The target is the BRCT domain of DNA ligase from Clostridium botulinum.

Target sequence: IDENPFMDKTIVVTGSLNNYSRGEIKDKLQSLGAKVSSSVSKNTDYVLVGEKPGSKYEKAIELGVKVINEEEFSNKIK

Starting antibody Fv, numbered sequentially along each chain: VH: QVQLVQSGAEVKKPGASVKVSCKASGYTFTNYLIHWVRQAPGQGLEWMGYIDINVNYASYHQNFKDRVTMTRDTSISTAYMELSRLRSDDTAVYYCARNITEDPSVTGMAIWGQGTTVTVSS VL: DIVMSQSPSSLSASVGDRVTITCKSSQSLFDERTGKNRLAWYQQKPGKSPKLLIYWADNLESGVPDRFSGSGSGTDFTLTISSLQPEDFATYYCQQNKKGVTFGQGTKLEIK

Predicted starting complex, target first:
Amino acid sequence: IDENPFMDKTIVVTGSLNNYSRGEIKDKLQSLGAKVSSSVSKNTDYVLVGEKPGSKYEKAIELGVKVINEEEFSNKIK
Amino acid sequence: QVQLVQSGAEVKKPGASVKVSCKASGYTFTNYLIHWVRQAPGQGLEWMGYIDINVNYASYHQNFKDRVTMTRDTSISTAYMELSRLRSDDTAVYYCARNITEDPSVTGMAIWGQGTTVTVSS
Amino acid sequence: DIVMSQSPSSLSASVGDRVTITCKSSQSLFDERTGKNRLAWYQQKPGKSPKLLIYWADNLESGVPDRFSGSGSGTDFTLTISSLQPEDFATYYCQQNKKGVTFGQGTKLEIK
Repeated sequence: IDENPFMDKTIVVTGSLNNYSRGEIKDKLQSLGAKVSSSVSKNTDYVLVGEKPGSKYEKAIELGVKVINEEEFSNKIK
Repeated sequence: QVQLVQSGAEVKKPGASVKVSCKASGYTFTNYLIHWVRQAPGQGLEWMGYIDINVNYASYHQNFKDRVTMTRDTSISTAYMELSRLRSDDTAVYYCARNITEDPSVTGMAIWGQGTTVTVSS
Repeated sequence: DIVMSQSPSSLSASVGDRVTITCKSSQSLFDERTGKNRLAWYQQKPGKSPKLLIYWADNLESGVPDRFSGSGSGTDFTLTISSLQPEDFATYYCQQNKKGVTFGQGTKLEIK
């Protein structure tokens, strides 16, 4: 078991986060060993949702991909 | 105990708006979807949309998206549905219902409000 | 929308009967990530809110009598009541959430 829940996971980010710019969250996720993807697929492990998400949220629900918000993300990396 | 309690019956004229409240208790309000479903007299169930309280995102059925707004106030554990430009065929019982689990993709609405009768007549 | 078609629209039955109600969806409700079908069944009595019976096509909701069961996969689903009780006379709805949410038109189960 790795030291964090995002190592080797495929993550899609949608919406605006409070504590990260788009580049910052991408860099943060990559530093945790995650793969950051621009589209949601059945192989996506998490969709990290900020404010005003769009069609990626809907696609996550359709495909049964787990959705987390920024607070949940922060709690998982403590 | 888990429950959803809705606001009381409303009588409205065509062209008006109605805002129905849905107060949650007995569970962590912010973790679940709240659906809104209506039922015209003698008719089946018609889904209007949901609000994901956790991420504050509302998804509306196409038939309502131009007239409905779903909101919430987490400080009082209450969800709201507002339907504007009312017509006589909007006469129905309006329900709020909580998703069965915190996972929005799991199918089922396990907890239902008591319903709010909205009558639209001239 | 995924269209949900229930059959029959109504039926009459006696206490003790085995009853089946079917629901057909216009698209597969199978969820590859979970291996579950995204379908639920509800019971509704006149003047009352719907009550969830079955979720994920075949999972019995807590507190629901085990005479209720769900089966099926993909596009074809069945709700079964193994031995009808007086309190089971109601209208039954299926519902999908694979793409948006839609309900079937309902099946009214009446006392014969």

All structures and binding effects here are model predictions, and experiments might show otherwise.

Step 1 is light-chain R33D. The arginine hydrogen-bonds to the backbone of target K42, T44 and G64 and rests against G64 and V65. The substitution is predicted to destabilize the complex severely. No reliable binding pose emerges. Aspartate is probably too short, and it cannot donate hydrogen bonds to backbone carbonyls.

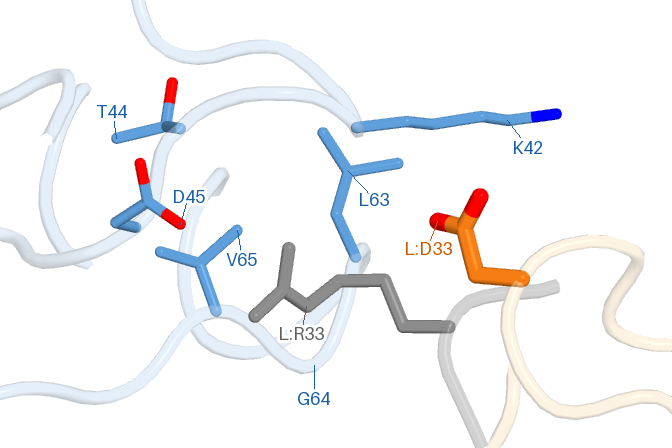
Light-chain R33D near target K42, T44, G64 and V65, with the old side chain gray, the new one orange and target residues blue. The close-ups each come from a single predicted structure, whose polar contacts are dashed; the text follows the consensus of the predictions, so the two can differ.

Step 2, heavy-chain Y50V, replaces a CDR-H2 ring that lies against target Y57. This is predicted to destabilize the complex. Valine makes no lasting target contact, so in this setting the lost packing seems to go uncompensated.

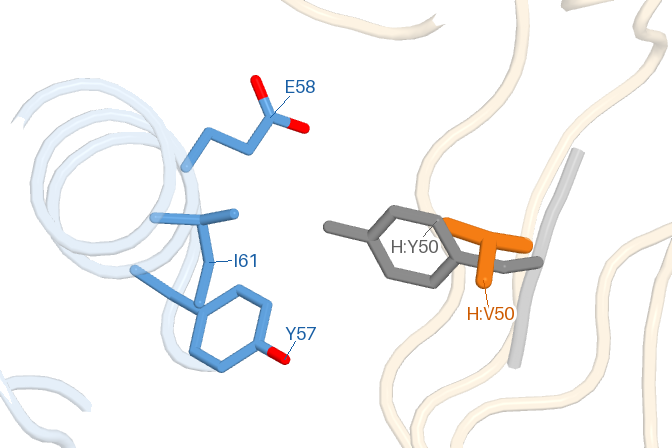
Heavy-chain Y50V beside target Y57, E58 and I61.

In step 3, heavy-chain N54M replaces an amide hydrogen-bonded to target N69. Predicted stability is essentially unchanged, and the asparagine stays. Methionine leans on N69, perhaps repaying the lost bond with packing.

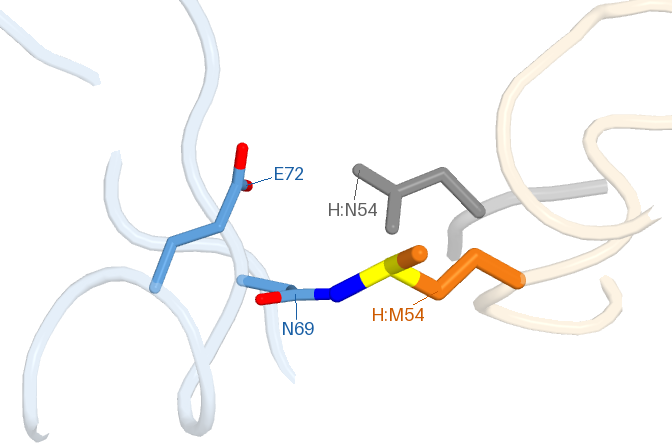
Heavy-chain N54M with target N69 and E72.

Step 4 changes the same partner of target N69 with heavy-chain N54D. A large destabilization is predicted, and the binder cannot be placed with confidence. Aspartate keeps the shape but trades a hydrogen-bond donor for a negative charge, which nearby target E72 may repel.

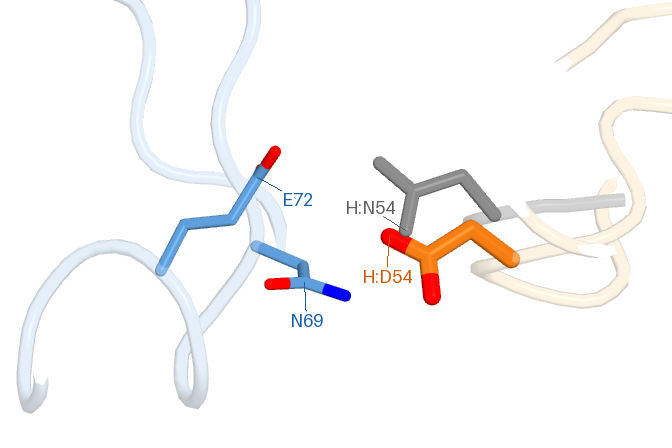
Heavy-chain N54D overlaid on the earlier design's pose, near target N69 and E72.

Step 5 combines heavy-chain Y50M+N54Y+S59R+S105N. The first three original residues contact target Y57, N69 and E58 respectively, while S105 grazes target I61 and G64. Together the substitutions are predicted to destabilize the complex. Heavy-chain R59 forms a salt bridge with E58, Y54 lies against N69, and N105 meets G64 and bonds to the V65 backbone, but M50 only brushes target Y57. The new contacts apparently do not cover the cost, though no single substitution can be blamed.

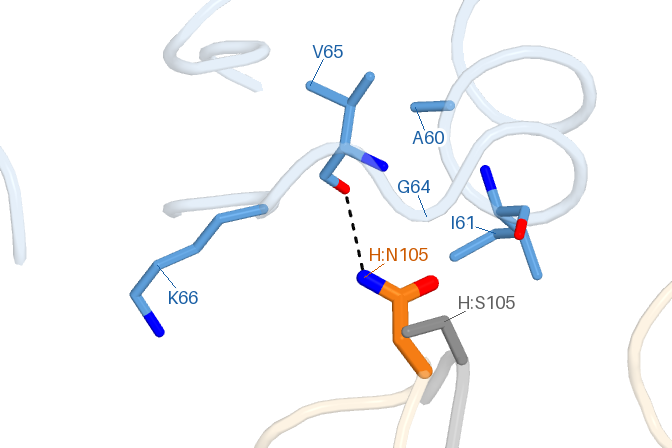
Heavy-chain S105N near target I61, G64 and V65.

Step 6, heavy-chain N54L, again replaces the amide that bonds to target N69. It is predicted to destabilize the complex. Leucine contacts N69 as methionine does, but its branched, less flexible side chain may fit this polar spot less well.

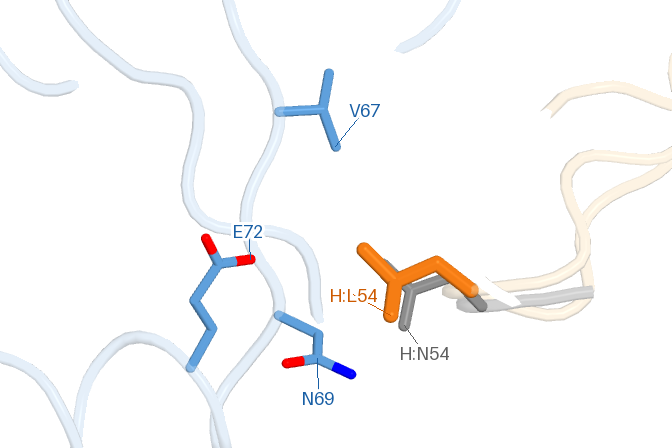
Heavy-chain N54L with target V67, N69 and E72.

Step 7 is heavy-chain V106T, at a CDR-H3 position with no persistent target contact. The substitution is predicted to stabilize the complex, and this variant becomes the working design. Threonine makes no steady contact either, although light-chain K99 now meets target E62. An indirect effect on loop shape is possible, but the local contacts do not explain the gain.

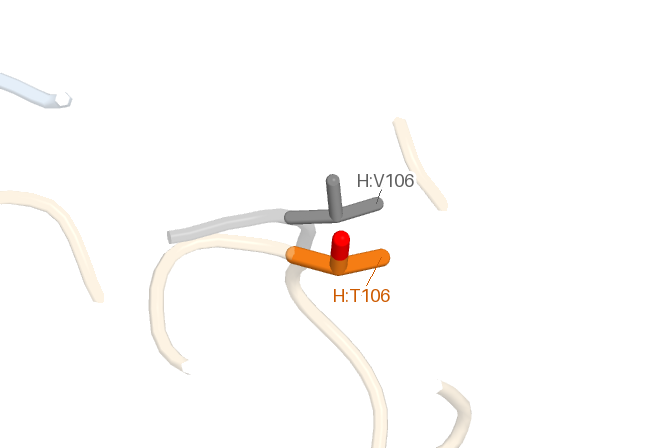
Heavy-chain V106T, with no target residue close enough to draw.

Step 8 joins heavy-chain N54S with light-chain D31N+R33K+G100L. In the working design, heavy-chain N54 only skims target E51 and N69. Light-chain D31 grazes target L63 and G64, R33 bonds to the G64 backbone and lies against G64 and V65, and G100 has no steady partner. The set is predicted to stabilize the complex, and all four substitutions are carried forward.

Light-chain N31 now hydrogen-bonds to the backbone of target E62 and L63. Light-chain K33 bonds to the backbone of target K42 and T44 and rests on K42 and V65, while its neighbour T34 settles against target G64. Heavy-chain S54 and light-chain L100 make only glancing contacts. A better match between CDR-L1 donors and target carbonyls is a plausible reason, but no substitution is tested alone.

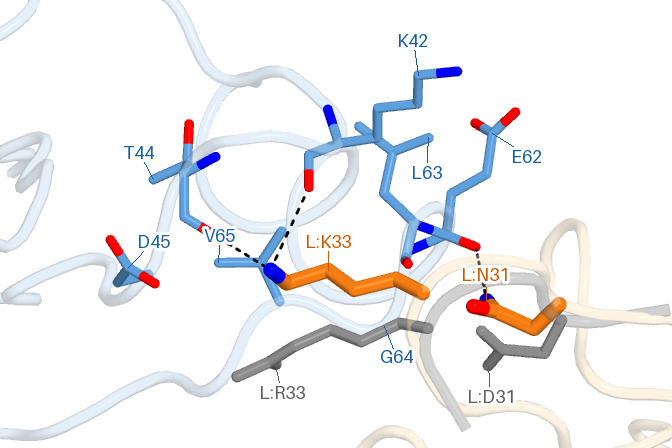
Light-chain D31N+R33K among target K42, T44, E62, L63 and V65.

Step 9, light-chain K33Y, replaces the lysine bonded to the backbone of target K42 and T44. The prediction is a strongly destabilized complex. Tyrosine keeps the T44 bond and contacts K42, G64 and V65, but the K42 bond disappears, as does the one from light-chain N31 to target E62. The site seems to prefer a flexible, positively charged donor to a rigid ring.

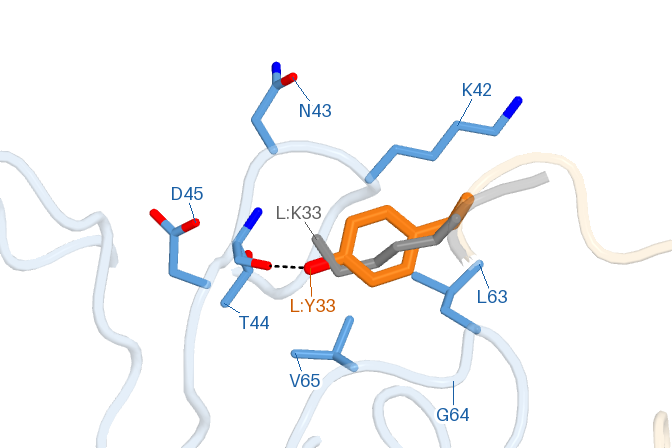
Light-chain K33Y near target K42, T44, G64 and V65.

Step 10 is heavy-chain Y50L+Y57V+S59N+P104M. Heavy-chain Y50 touches target Y57, and heavy-chain Y57 covers target P53, Y57 and E58. Both heavy-chain Y57 and S59 hydrogen-bond to E58, while P104 sits against target I61 and V67. The combination is predicted to destabilize the complex greatly. Heavy-chain V57, N59 and M104 still make packing contacts and L50 grazes I61, but both bonds to E58 vanish, along with the salt bridge from light-chain E32 to target K42. These polar losses probably outweigh new contacts elsewhere, including those to target N69.

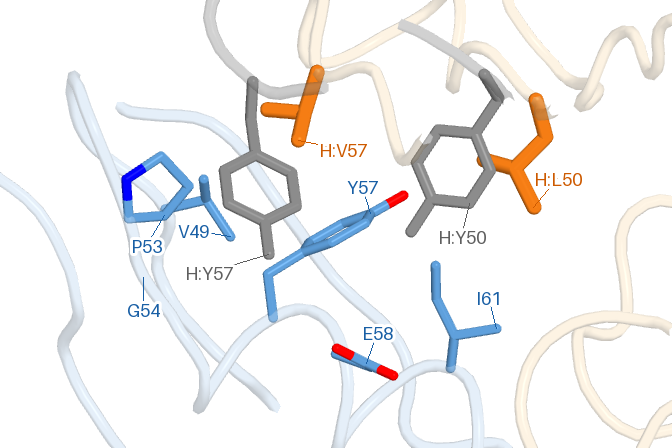
Heavy-chain Y50L+Y57V with target P53, Y57, E58 and I61.

Step 11, heavy-chain Y50T, removes the ring resting on target Y57. This is predicted to stabilize the complex, and it enters the working design. Threonine has no steady target contact. Heavy-chain Y57 gains contact with target G54, while light-chain N31 loses its bond to target L63. A small polar residue may let CDR-H2 settle differently. Size alone is an unlikely explanation, since the similarly sized valine fares poorly in step 2, and either the hydroxyl or the intervening substitutions could account for the difference.

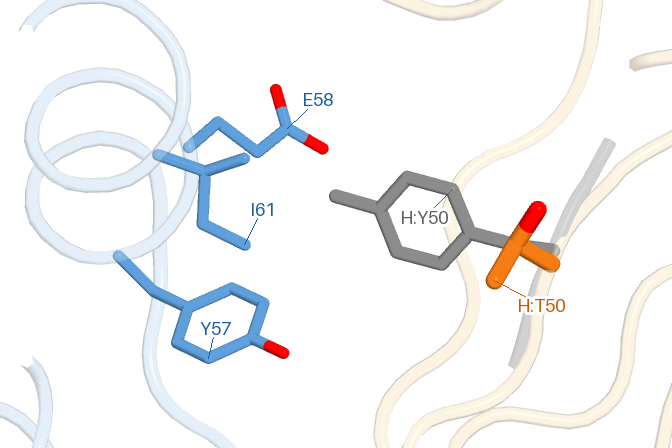
Heavy-chain Y50T beside target Y57, E58 and I61.

Step 12 is heavy-chain I100L, at a CDR-H3 residue without a regular target partner. The complex is predicted to be about as stable as before, so isoleucine stays. Leucine also makes no lasting contact, as fits a conservative exchange outside the contact surface.

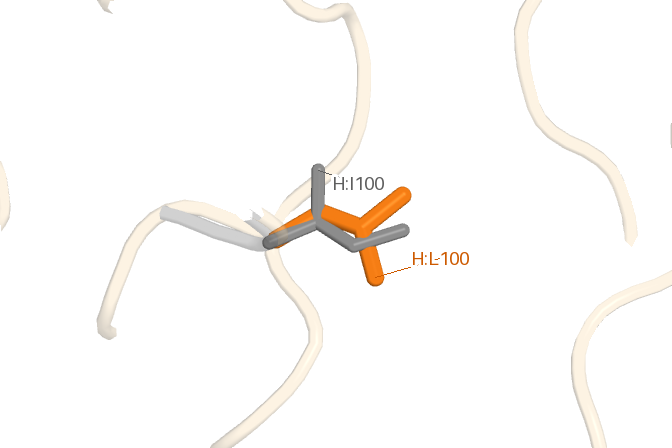
Heavy-chain I100L, with no target residue near enough to show.

Step 13 pairs heavy-chain V55T+Y57F+S105F with light-chain R38T. Heavy-chain V55 nestles against target V49, G50 and P53 and shares a backbone hydrogen bond with K52. Heavy-chain Y57 spans target P53, G54, Y57 and E58 and bonds to E58, while heavy-chain S105 skims target I61 and G64. Light-chain R38 bonds to the backbone of target I61 and E62. Severe destabilization is predicted, with no trustworthy pose to inspect. Losing the tyrosine hydroxyl and the arginine's donors could weaken separate anchors at once, though the other substitutions may contribute.

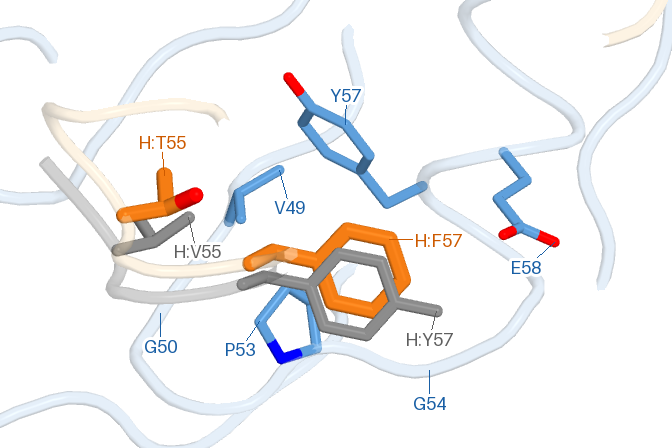
Heavy-chain V55T+Y57F near target V49, G50, P53, Y57 and E58.

Step 14 combines heavy-chain N56T+Y57F+S105D with light-chain E32Y. Heavy-chain N56 brushes target E51, heavy-chain Y57 and S105 have the contacts just described, and light-chain E32 forms a salt bridge with target K42. The set is predicted to destabilize the complex sharply, and the pose is again uncertain. Phenylalanine cannot keep the bond to target E58, nor tyrosine the salt bridge. Y57F is shared with the previous step, which makes it a suspect without isolating its effect.

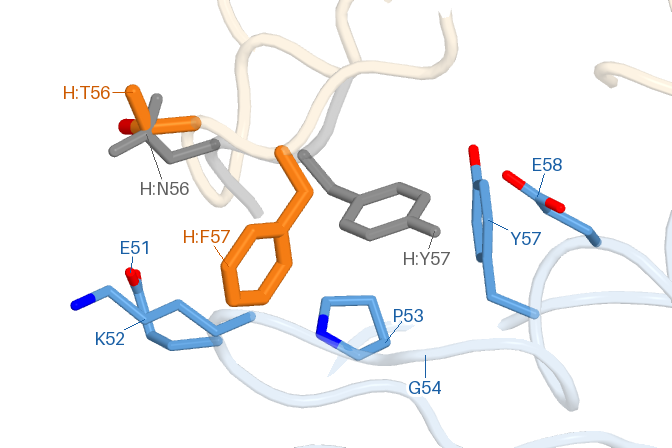
Heavy-chain N56T+Y57F overlaid on the earlier design's pose, near target E51, P53, Y57 and E58.

Step 15 is heavy-chain T50Y with light-chain K33R+T34S+L100G. Heavy-chain T50 and light-chain L100 have no steady target contacts, light-chain K33 bonds to the backbone of target K42 and T44, and light-chain T34 touches target G64. These substitutions are predicted to destabilize the complex and are not kept. Heavy-chain Y50 regains target Y57, and light-chain N31 regains its bond to target L63. Light-chain R33 keeps both backbone bonds but loses the lysine's packing against K42, and S34 lets go of G64. Looser CDR-L1 packing and the reversal of step 11 may both matter.

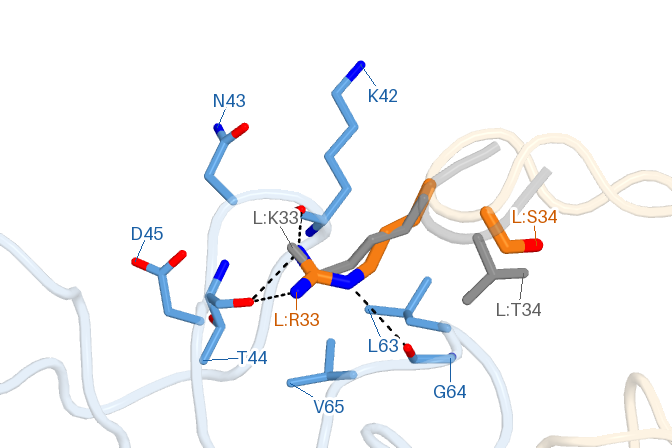
Light-chain K33R+T34S with target K42, T44, G64 and V65.

The best design is the working design from step 11, carrying heavy-chain Y50T+N54S+V106T and light-chain D31N+R33K+G100L. Its complex is predicted to be far more stable than the starting one, and its interface is modelled with confidence.

Final sequence: VH: QVQLVQSGAEVKKPGASVKVSCKASGYTFTNYLIHWVRQAPGQGLEWMGTIDISVNYASYHQNFKDRVTMTRDTSISTAYMELSRLRSDDTAVYYCARNITEDPSTTGMAIWGQGTTVTVSS VL: DIVMSQSPSSLSASVGDRVTITCKSSQSLFNEKTGKNRLAWYQQKPGKSPKLLIYWADNLESGVPDRFSGSGSGTDFTLTISSLQPEDFATYYCQQNKKLVTFGQGTKLEIK

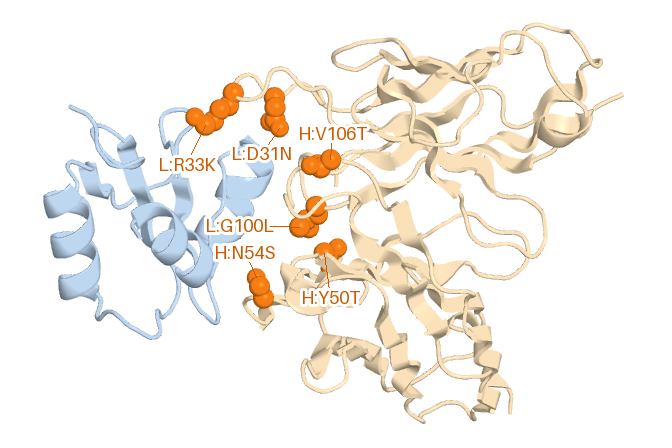
The whole final complex, with the target pale blue, the binder pale orange and side chains that differ from the start as orange spheres.

The predictions favor a binder that holds this target mainly through CDR-H2 and CDR-L1. On the heavy-chain side, that means a compact hydrophobic V55 against target V49, G50 and P53, and a tyrosine at 57 whose ring covers the adjoining surface while its hydroxyl reaches target E58. Small polar heavy-chain residues D52 and S59 bond to target Y57 and E58, and P104 in CDR-H3 covers target I61. Threonine is favored at heavy-chain 50 and 106, despite making no steady contact.

On the light-chain side, the predictions favor donors for the target's exposed backbone: asparagine at 31, a long cationic residue such as lysine at 33, and arginine at 38. Light-chain E32 pairs with target K42, and T34 fits against target G64. They disfavor aspartate or tyrosine at light-chain 33, aspartate or leucine at heavy-chain 54, and combinations that strip the hydroxyl from heavy-chain Y57 along with other polar anchors.